Designing a minibinder against the INO80 DBINO domain

The target is the DBINO domain of the chromatin-remodeling ATPase INO80 from Schizosaccharomyces pombe.

Target sequence: VIKEIARKEIPRVYKIIQQNQYNRSTNARKTSQLCGREARRWQFRTIKNNKDMQTKAKRAMRETMVFWKRNERVERDLRKKAEREALDRAKKEEELRESRRQARKLDFLITQTELYSHFVGRKMDR

Starting binder: SVEVLKELLAVIKKNRKKFKKRMKTALDLLKQAGNSPDTIRAAEDLFKDLMADFDRRIARTEEEIAEAEA

Predicted complex (target, then binder):
Amino acid sequence: VIKEIARKEIPRVYKIIQQNQYNRSTNARKTSQLCGREARRWQFRTIKNNKDMQTKAKRAMRETMVFWKRNERVERDLRKKAEREALDRAKKEEELRESRRQARKLDFLITQTELYSHFVGRKMDR
Amino acid sequence: SVEVLKELLAVIKKNRKKFKKRMKTALDLLKQAGNSPDTIRAAEDLFKDLMADFDRRIARTEEEIAEAEA
């Protein structure tokens, strides 16, 4: 959904921005014909300034979308890292539980063997 | 891993704040350039959808942290 919105809306907004610039430029030229040569020089500066502002706006829109796309990628990578670490922790925890289980079995067997050796050793002593 | 999920949540919130600042700057420039209400509304609708996406990601991550702590 967000990929489709970015794909569709960026070109649409760009087209709208271009049309507004063209219309404004046309209206400014009609006004200049009424004021003579100094008005034409003044209108040329106005038309240029409006075009420069539209360029700044287009760049800001594009940079905002690039920022959003980059952060989506970074977030995705961090989530994959979290998934890997959760799986590794679960695996290590299961291995530790099994190791503790085996250690308890060994301790039980050693205790039984030590008790047997103690009783057998007492019988062999004189 | 709760610590990595909390790090992820902090990153999403930080990037949401940065994105909000960037989108306001872009909208201000569109208005200063004299764009039509239709153009400004189209940009606002786009940014509203992207902000909603940030909010959904935050909510999802908060749920994952709560499940991991339970």
């Amino acid at each position: 959904v967000i990929k489709e919105i970015a794909r569709k809306e960026i070109p649409r907004v760009y087209k709208i921005i271009q049309q507004n610039q063209y219309n404004r430029s046309t209206n400014a030229r009609k006004t200049s014909q009424l004021c003579g040569r100094e008005a034409r020089r003044w209108q040329f500066r106005t038309i240029k300034n409006n075009k420069d502002m539209q360029t700044k706006a287009k760049r800001a829109m594009r940079e905002t979308m690039v920022f959003w796309k980059r952060n989506e990628r970074v977030e995705r990578d961090l989530r994959k890292k979290a998934e890997r670490e959760a799986l590794d922790r679960a695996k290590k925890e299961e291995e530790l539980r099994e190791s503790r289980r085996q250690a308890r079995k060994l301790d039980f067997l050693i205790t039984q063997t030590e008790l047997y050796s103690h009783f057998v050793g007492r019988k062999m002593d004189r | 891993s709760v610590e990595v999920l909390k790090e992820l949540l902090a990153v999403i919130k930080k990037n949401r704040k940065k994105f909000k600042k960037r989108m306001k700057t872009a909208l201000d420039l569109l208005k200063q350039a004299g764009n039509s209400p239709d153009t400004i509304r189209a940009a606002e609708d786009l940014f509203k959808d992207l902000m909603a996406d940030f909010d959904r990601r935050i909510a999802r991550t908060e749920e994952e942290i709560a499940e991991a702590e339970a």

Every structure and every change in binding described here is a prediction, not a measurement.

1. Binder Leu30 rests against target Ala57 and Met61. Is the Leu30→Met variant predicted to hold the target more tightly? Seemingly not; its grip stays similar. Met30 keeps only the Met61 contact, and binder Asn35 loses its hydrogen bond to target Gln54. Either hydrophobic side chain appears adequate, and the starting design remains the running best.

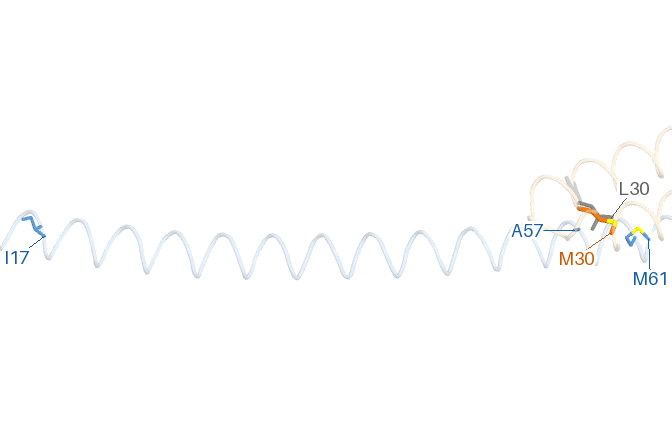
Leu30→Met, with the old side chain gray, the new one orange, and target Ile17, Ala57 and Met61 blue. Here and below, any dashes link polar atoms that lie close in one sampled model; the description keeps to bonds found in a majority of the models.

2. Binder Leu50 touches target Met65 and Trp68, while Leu30 meets target Ala57 and Met61. Does Leu30→Met/Leu50→Asn retain less predicted affinity than the running best? Yes, it retains less, and is dropped. No reliable bound arrangement emerges. Since Met30 alone is tolerated, putting polar asparagine against a hydrophobic patch is the likelier cause.

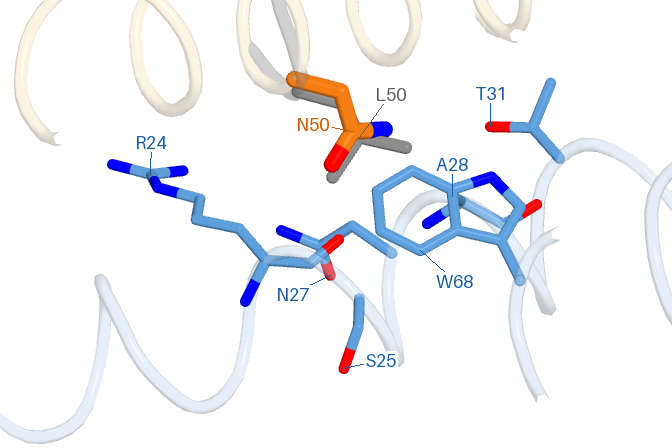
Leu50→Asn, with the old binder overlaid on the new pose, and target Arg24, Ser25, Asn27, Ala28, Thr31 and Trp68.

3. On the binder's first helix, Leu5 grazes target Ala82 and Lys18 lies against target Phe67. Is the computed effect of Leu5→Phe/Lys18→Glu on affinity enhancing, neutral or detrimental? Enhancing, and both mutations carry forward. Phe5 settles onto Ala82, and Glu18 still touches Phe67. The larger ring may fill space, and the added negative charge may suit this generally basic target, but neither effect is isolated.

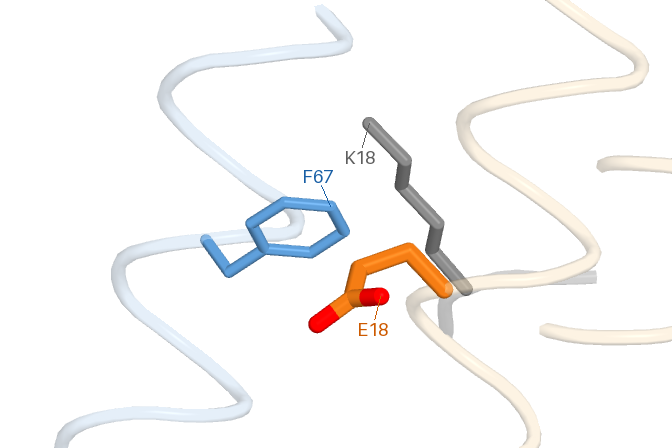
Lys18→Glu beside target Phe67.

4. Binder Leu29 touches target Lys56 and Ala57; binder Arg60 lies against the like-charged target Arg79 and forms a salt bridge with target Glu83. Is Leu29→Met/Arg60→Tyr expected to hold on more tightly? Seemingly not; its grip stays similar, and it is set aside. Met29 touches only Ala57, and Tyr60 only Arg79. Relief from repulsion may offset the lost salt bridge.

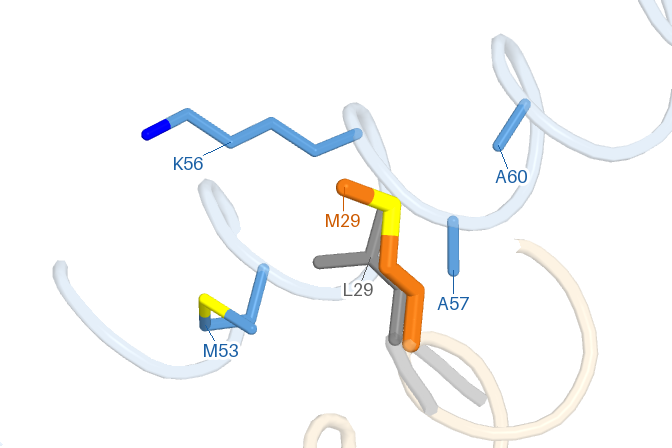
Leu29→Met among target Met53, Lys56, Ala57 and Ala60.

5. Does Arg60→Trp, replacing the binder arginine beside target Arg79 and Glu83, leave less predicted affinity? No, it leaves about the same, so Arg60 stays. Trp60 touches both target residues, but binder Thr61 and Glu64 lose their hydrogen bond and salt bridge to Arg79. The broad ring plausibly trades polar interactions for packing of similar worth.

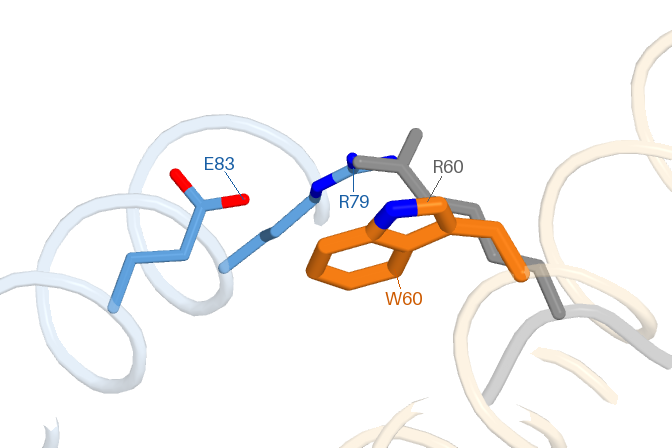
Arg60→Trp beside target Arg79 and Glu83.

6. Binder Ile12 touches target Glu75, with which binder Arg57 forms a salt bridge. Is Ile12→Tyr/Arg57→Tyr enhancing, neutral or detrimental to modelled affinity? Detrimental, and neither mutation is kept. Tyr12 meets target Asn71 and Glu75, and Tyr57 meets target Trp68. Glu75 loses both the salt bridge and a hydrogen bond from binder Asn15, suggesting that two bulky rings together suit this polar stretch poorly.

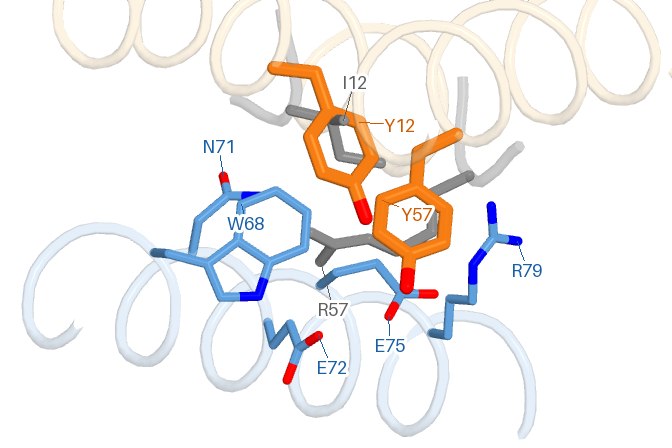
Ile12→Tyr/Arg57→Tyr with target Trp68, Asn71, Glu72, Glu75 and Arg79.

7. Binder Asn15 touches target Asn71 and hydrogen-bonds to Glu75, while binder Arg60 pairs with target Glu83 beside Arg79. Is Asn15→Thr/Arg60→Glu predicted to hold on more tightly? Seemingly not; its grip loosens, and it is dropped. Thr15 touches target Phe67 and hydrogen-bonds to Asn71, but Glu60 hardly reaches Arg79. Swapping the partner of Glu83 for another acid may hurt, though Thr15 could share the blame.

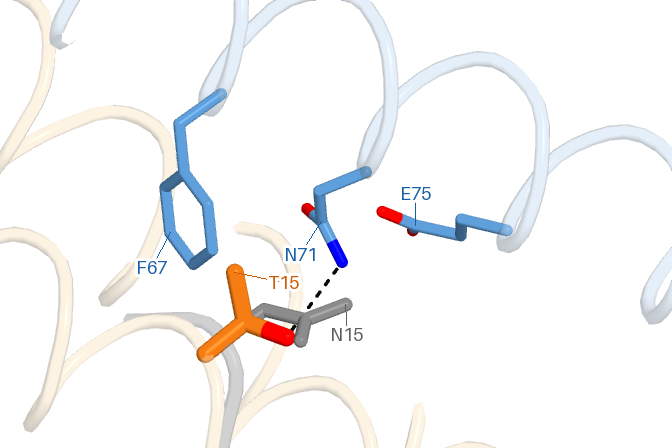
Asn15→Thr with target Phe67, Asn71 and Glu75.

8. Asp53, on the binder's second helix, only brushes target Trp68. Does Asp53→Ile retain less predicted affinity than the running best? No, it holds slightly more, and carries forward. Ile53 lies against Trp68, whose broad ring probably favors a hydrocarbon neighbor over a charged one. Nearby, binder Arg57 gains a salt bridge to target Glu72.

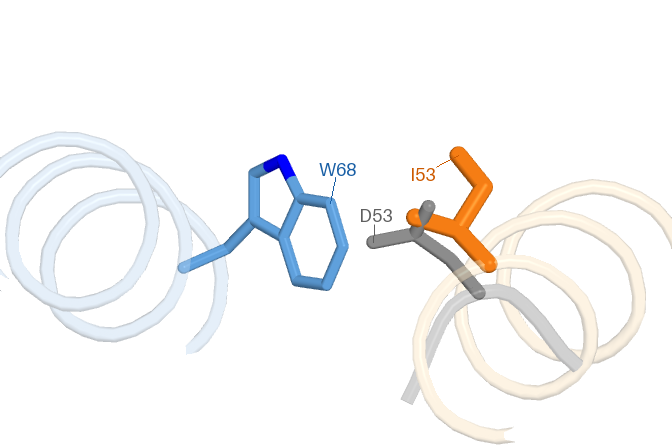
Asp53→Ile beside target Trp68.

9. Binder Val4 and Phe5 both touch target Ala82. Is Val4→Thr/Phe5→Leu enhancing, neutral or detrimental to computed affinity? Neutral, so the running best stands. Both new residues keep the Ala82 contact, and Thr4 also touches target Lys81 and hydrogen-bonds to Glu85. That bond may balance the loss of the ring, or both mutations may matter little.

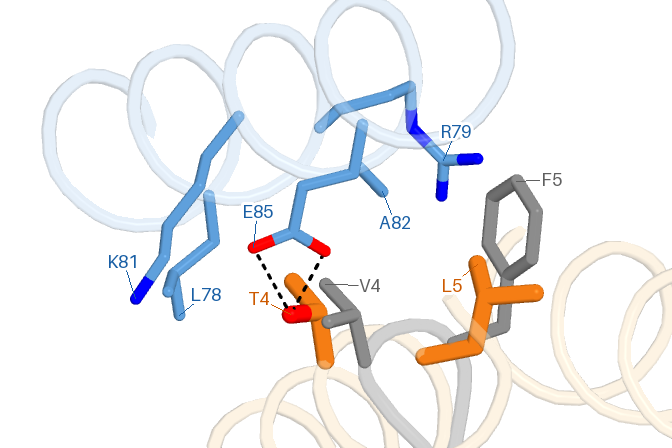
Val4→Thr/Phe5→Leu with target Leu78, Arg79, Lys81, Ala82 and Glu85.

10. Binder Leu50 still sits against target Met65 and Trp68. Is the variant with Leu50→Asn alone expected to hold on more tightly? Seemingly not; its grip loosens, and it is discarded. Asn50 touches only Trp68, and binder Phe47 loses contact with target Met61 and Thr64. In this setting, leucine appears to support the surrounding hydrophobic packing.

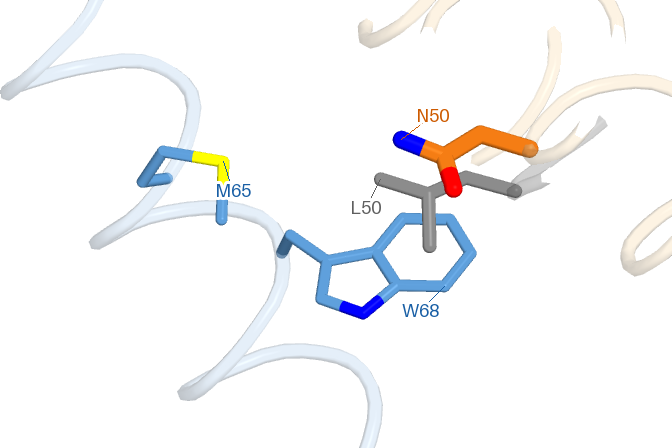
Leu50→Asn beside target Met65 and Trp68.

11. Binder Val4 touches target Ala82, Ile12 touches target Glu75, and Leu50 touches target Met65 and Trp68. Does Val4→Thr/Ile12→Gln/Leu50→Asn retain less predicted affinity? No, it holds slightly more, and all three mutations carry forward. Thr4 and Gln12 hydrogen-bond to target Glu85 and Glu75, respectively. Asn50 again touches only Trp68, but binder Leu46 and Phe47 now cover Met65. The new bonds and repacking may compensate for a mutation that is harmful alone.

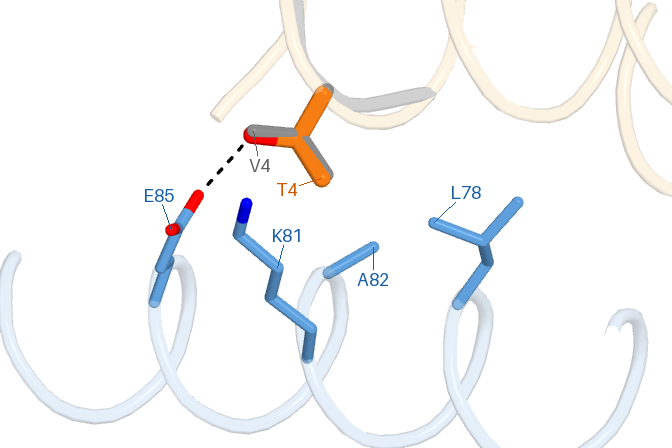
Val4→Thr, with the old binder overlaid on the new pose, and target Leu78, Lys81, Ala82 and Glu85.

12. Binder Phe19 nestles among target Thr64, Phe67 and Trp68, and binder Phe54 touches target Trp68 and Asn71. Is Phe19→Tyr/Phe54→Ala enhancing, neutral or detrimental to modelled affinity? Slightly enhancing, making this the running best. Tyr19 keeps all three contacts, while Ala54 keeps only Trp68. A large ring seems dispensable at binder position 54, but the contacts do not explain the gain.

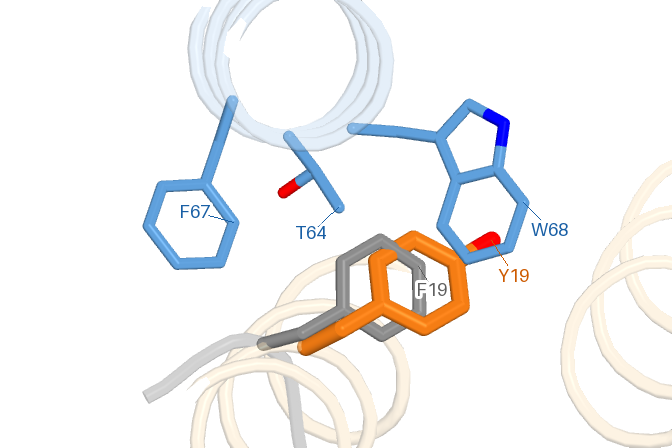
Phe19→Tyr among target Thr64, Phe67 and Trp68.

13. Asn35, in the binder's loop, hydrogen-bonds to target Gln54. Is Asn35→Thr predicted to hold on more tightly? Seemingly not; its grip stays similar, and Asn35 remains. Thr35 makes no consistent contact with the target, which suggests that this bond at the edge of the interface contributes little.

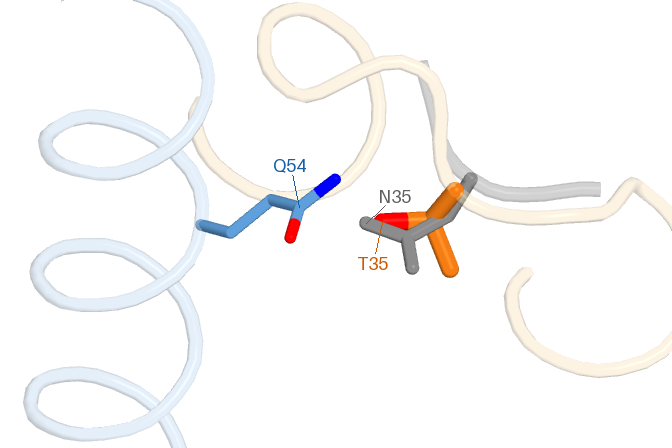
Asn35→Thr with target Gln54.

14. Binder Tyr19 touches target Thr64, Phe67 and Trp68, whereas binder Lys21 and Thr39 have no regular target partner. Does Tyr19→Phe/Lys21→Ala/Thr39→Lys retain less predicted affinity? No, it retains about the same, and is not adopted. Phe19 keeps the same three neighbors, and neither Ala21 nor Lys39 steadily engages the target. The ring at position 19 probably matters more than its hydroxyl.

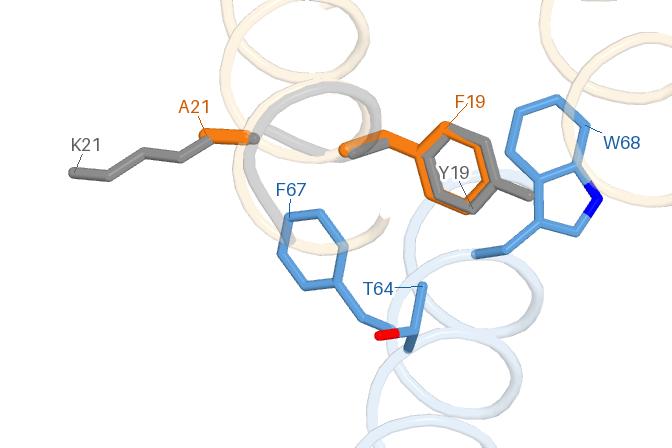
Tyr19→Phe/Lys21→Ala with target Thr64, Phe67 and Trp68.

The overall best is variant 12, carrying Val4→Thr/Leu5→Phe/Ile12→Gln/Lys18→Glu/Phe19→Tyr/Leu50→Asn/Asp53→Ile/Phe54→Ala. It is predicted to bind far better than the starting design, with moderate confidence in the modelled interface.

Final binder: SVETFKELLAVQKKNRKEYKKRMKTALDLLKQAGNSPDTIRAAEDLFKDNMAIADRRIARTEEEIAEAEA

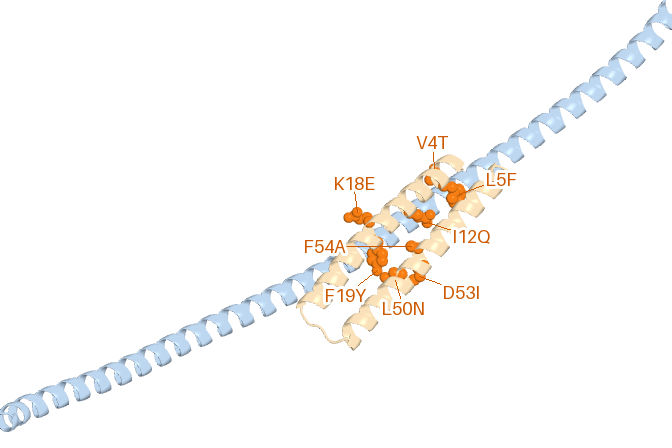
The final complex, with the target pale blue, the binder pale orange, and side chains that differ from the start as orange spheres.

The predictions favor a binder that covers the target's hydrophobic stretch from Ala57 to Trp68. Binder Met23, Ala26, Leu29 and Leu30 line one end, with methionine tolerated at 29 and 30. At the other, either phenylalanine or tyrosine at 19 fits against target Phe67 and Trp68, and isoleucine slightly outperforms aspartate at 53. Alanine suffices at 54.

Farther along, they favor polar partners for the target's charges: binder Thr4 for target Glu85, Gln12 and Asn15 for target Glu75, Arg57 for target Glu72, and Thr61 and Glu64 for target Arg79. Binder Leu8 adds nonpolar contact with target Leu78, and position 60 accepts arginine or an aromatic ring. The clearest predicted gain comes from binder Phe5 and Glu18 together.

The predictions disfavor tyrosines placed jointly at binder positions 12 and 57, Thr15 combined with Glu60, and asparagine at 50 without compensating changes elsewhere.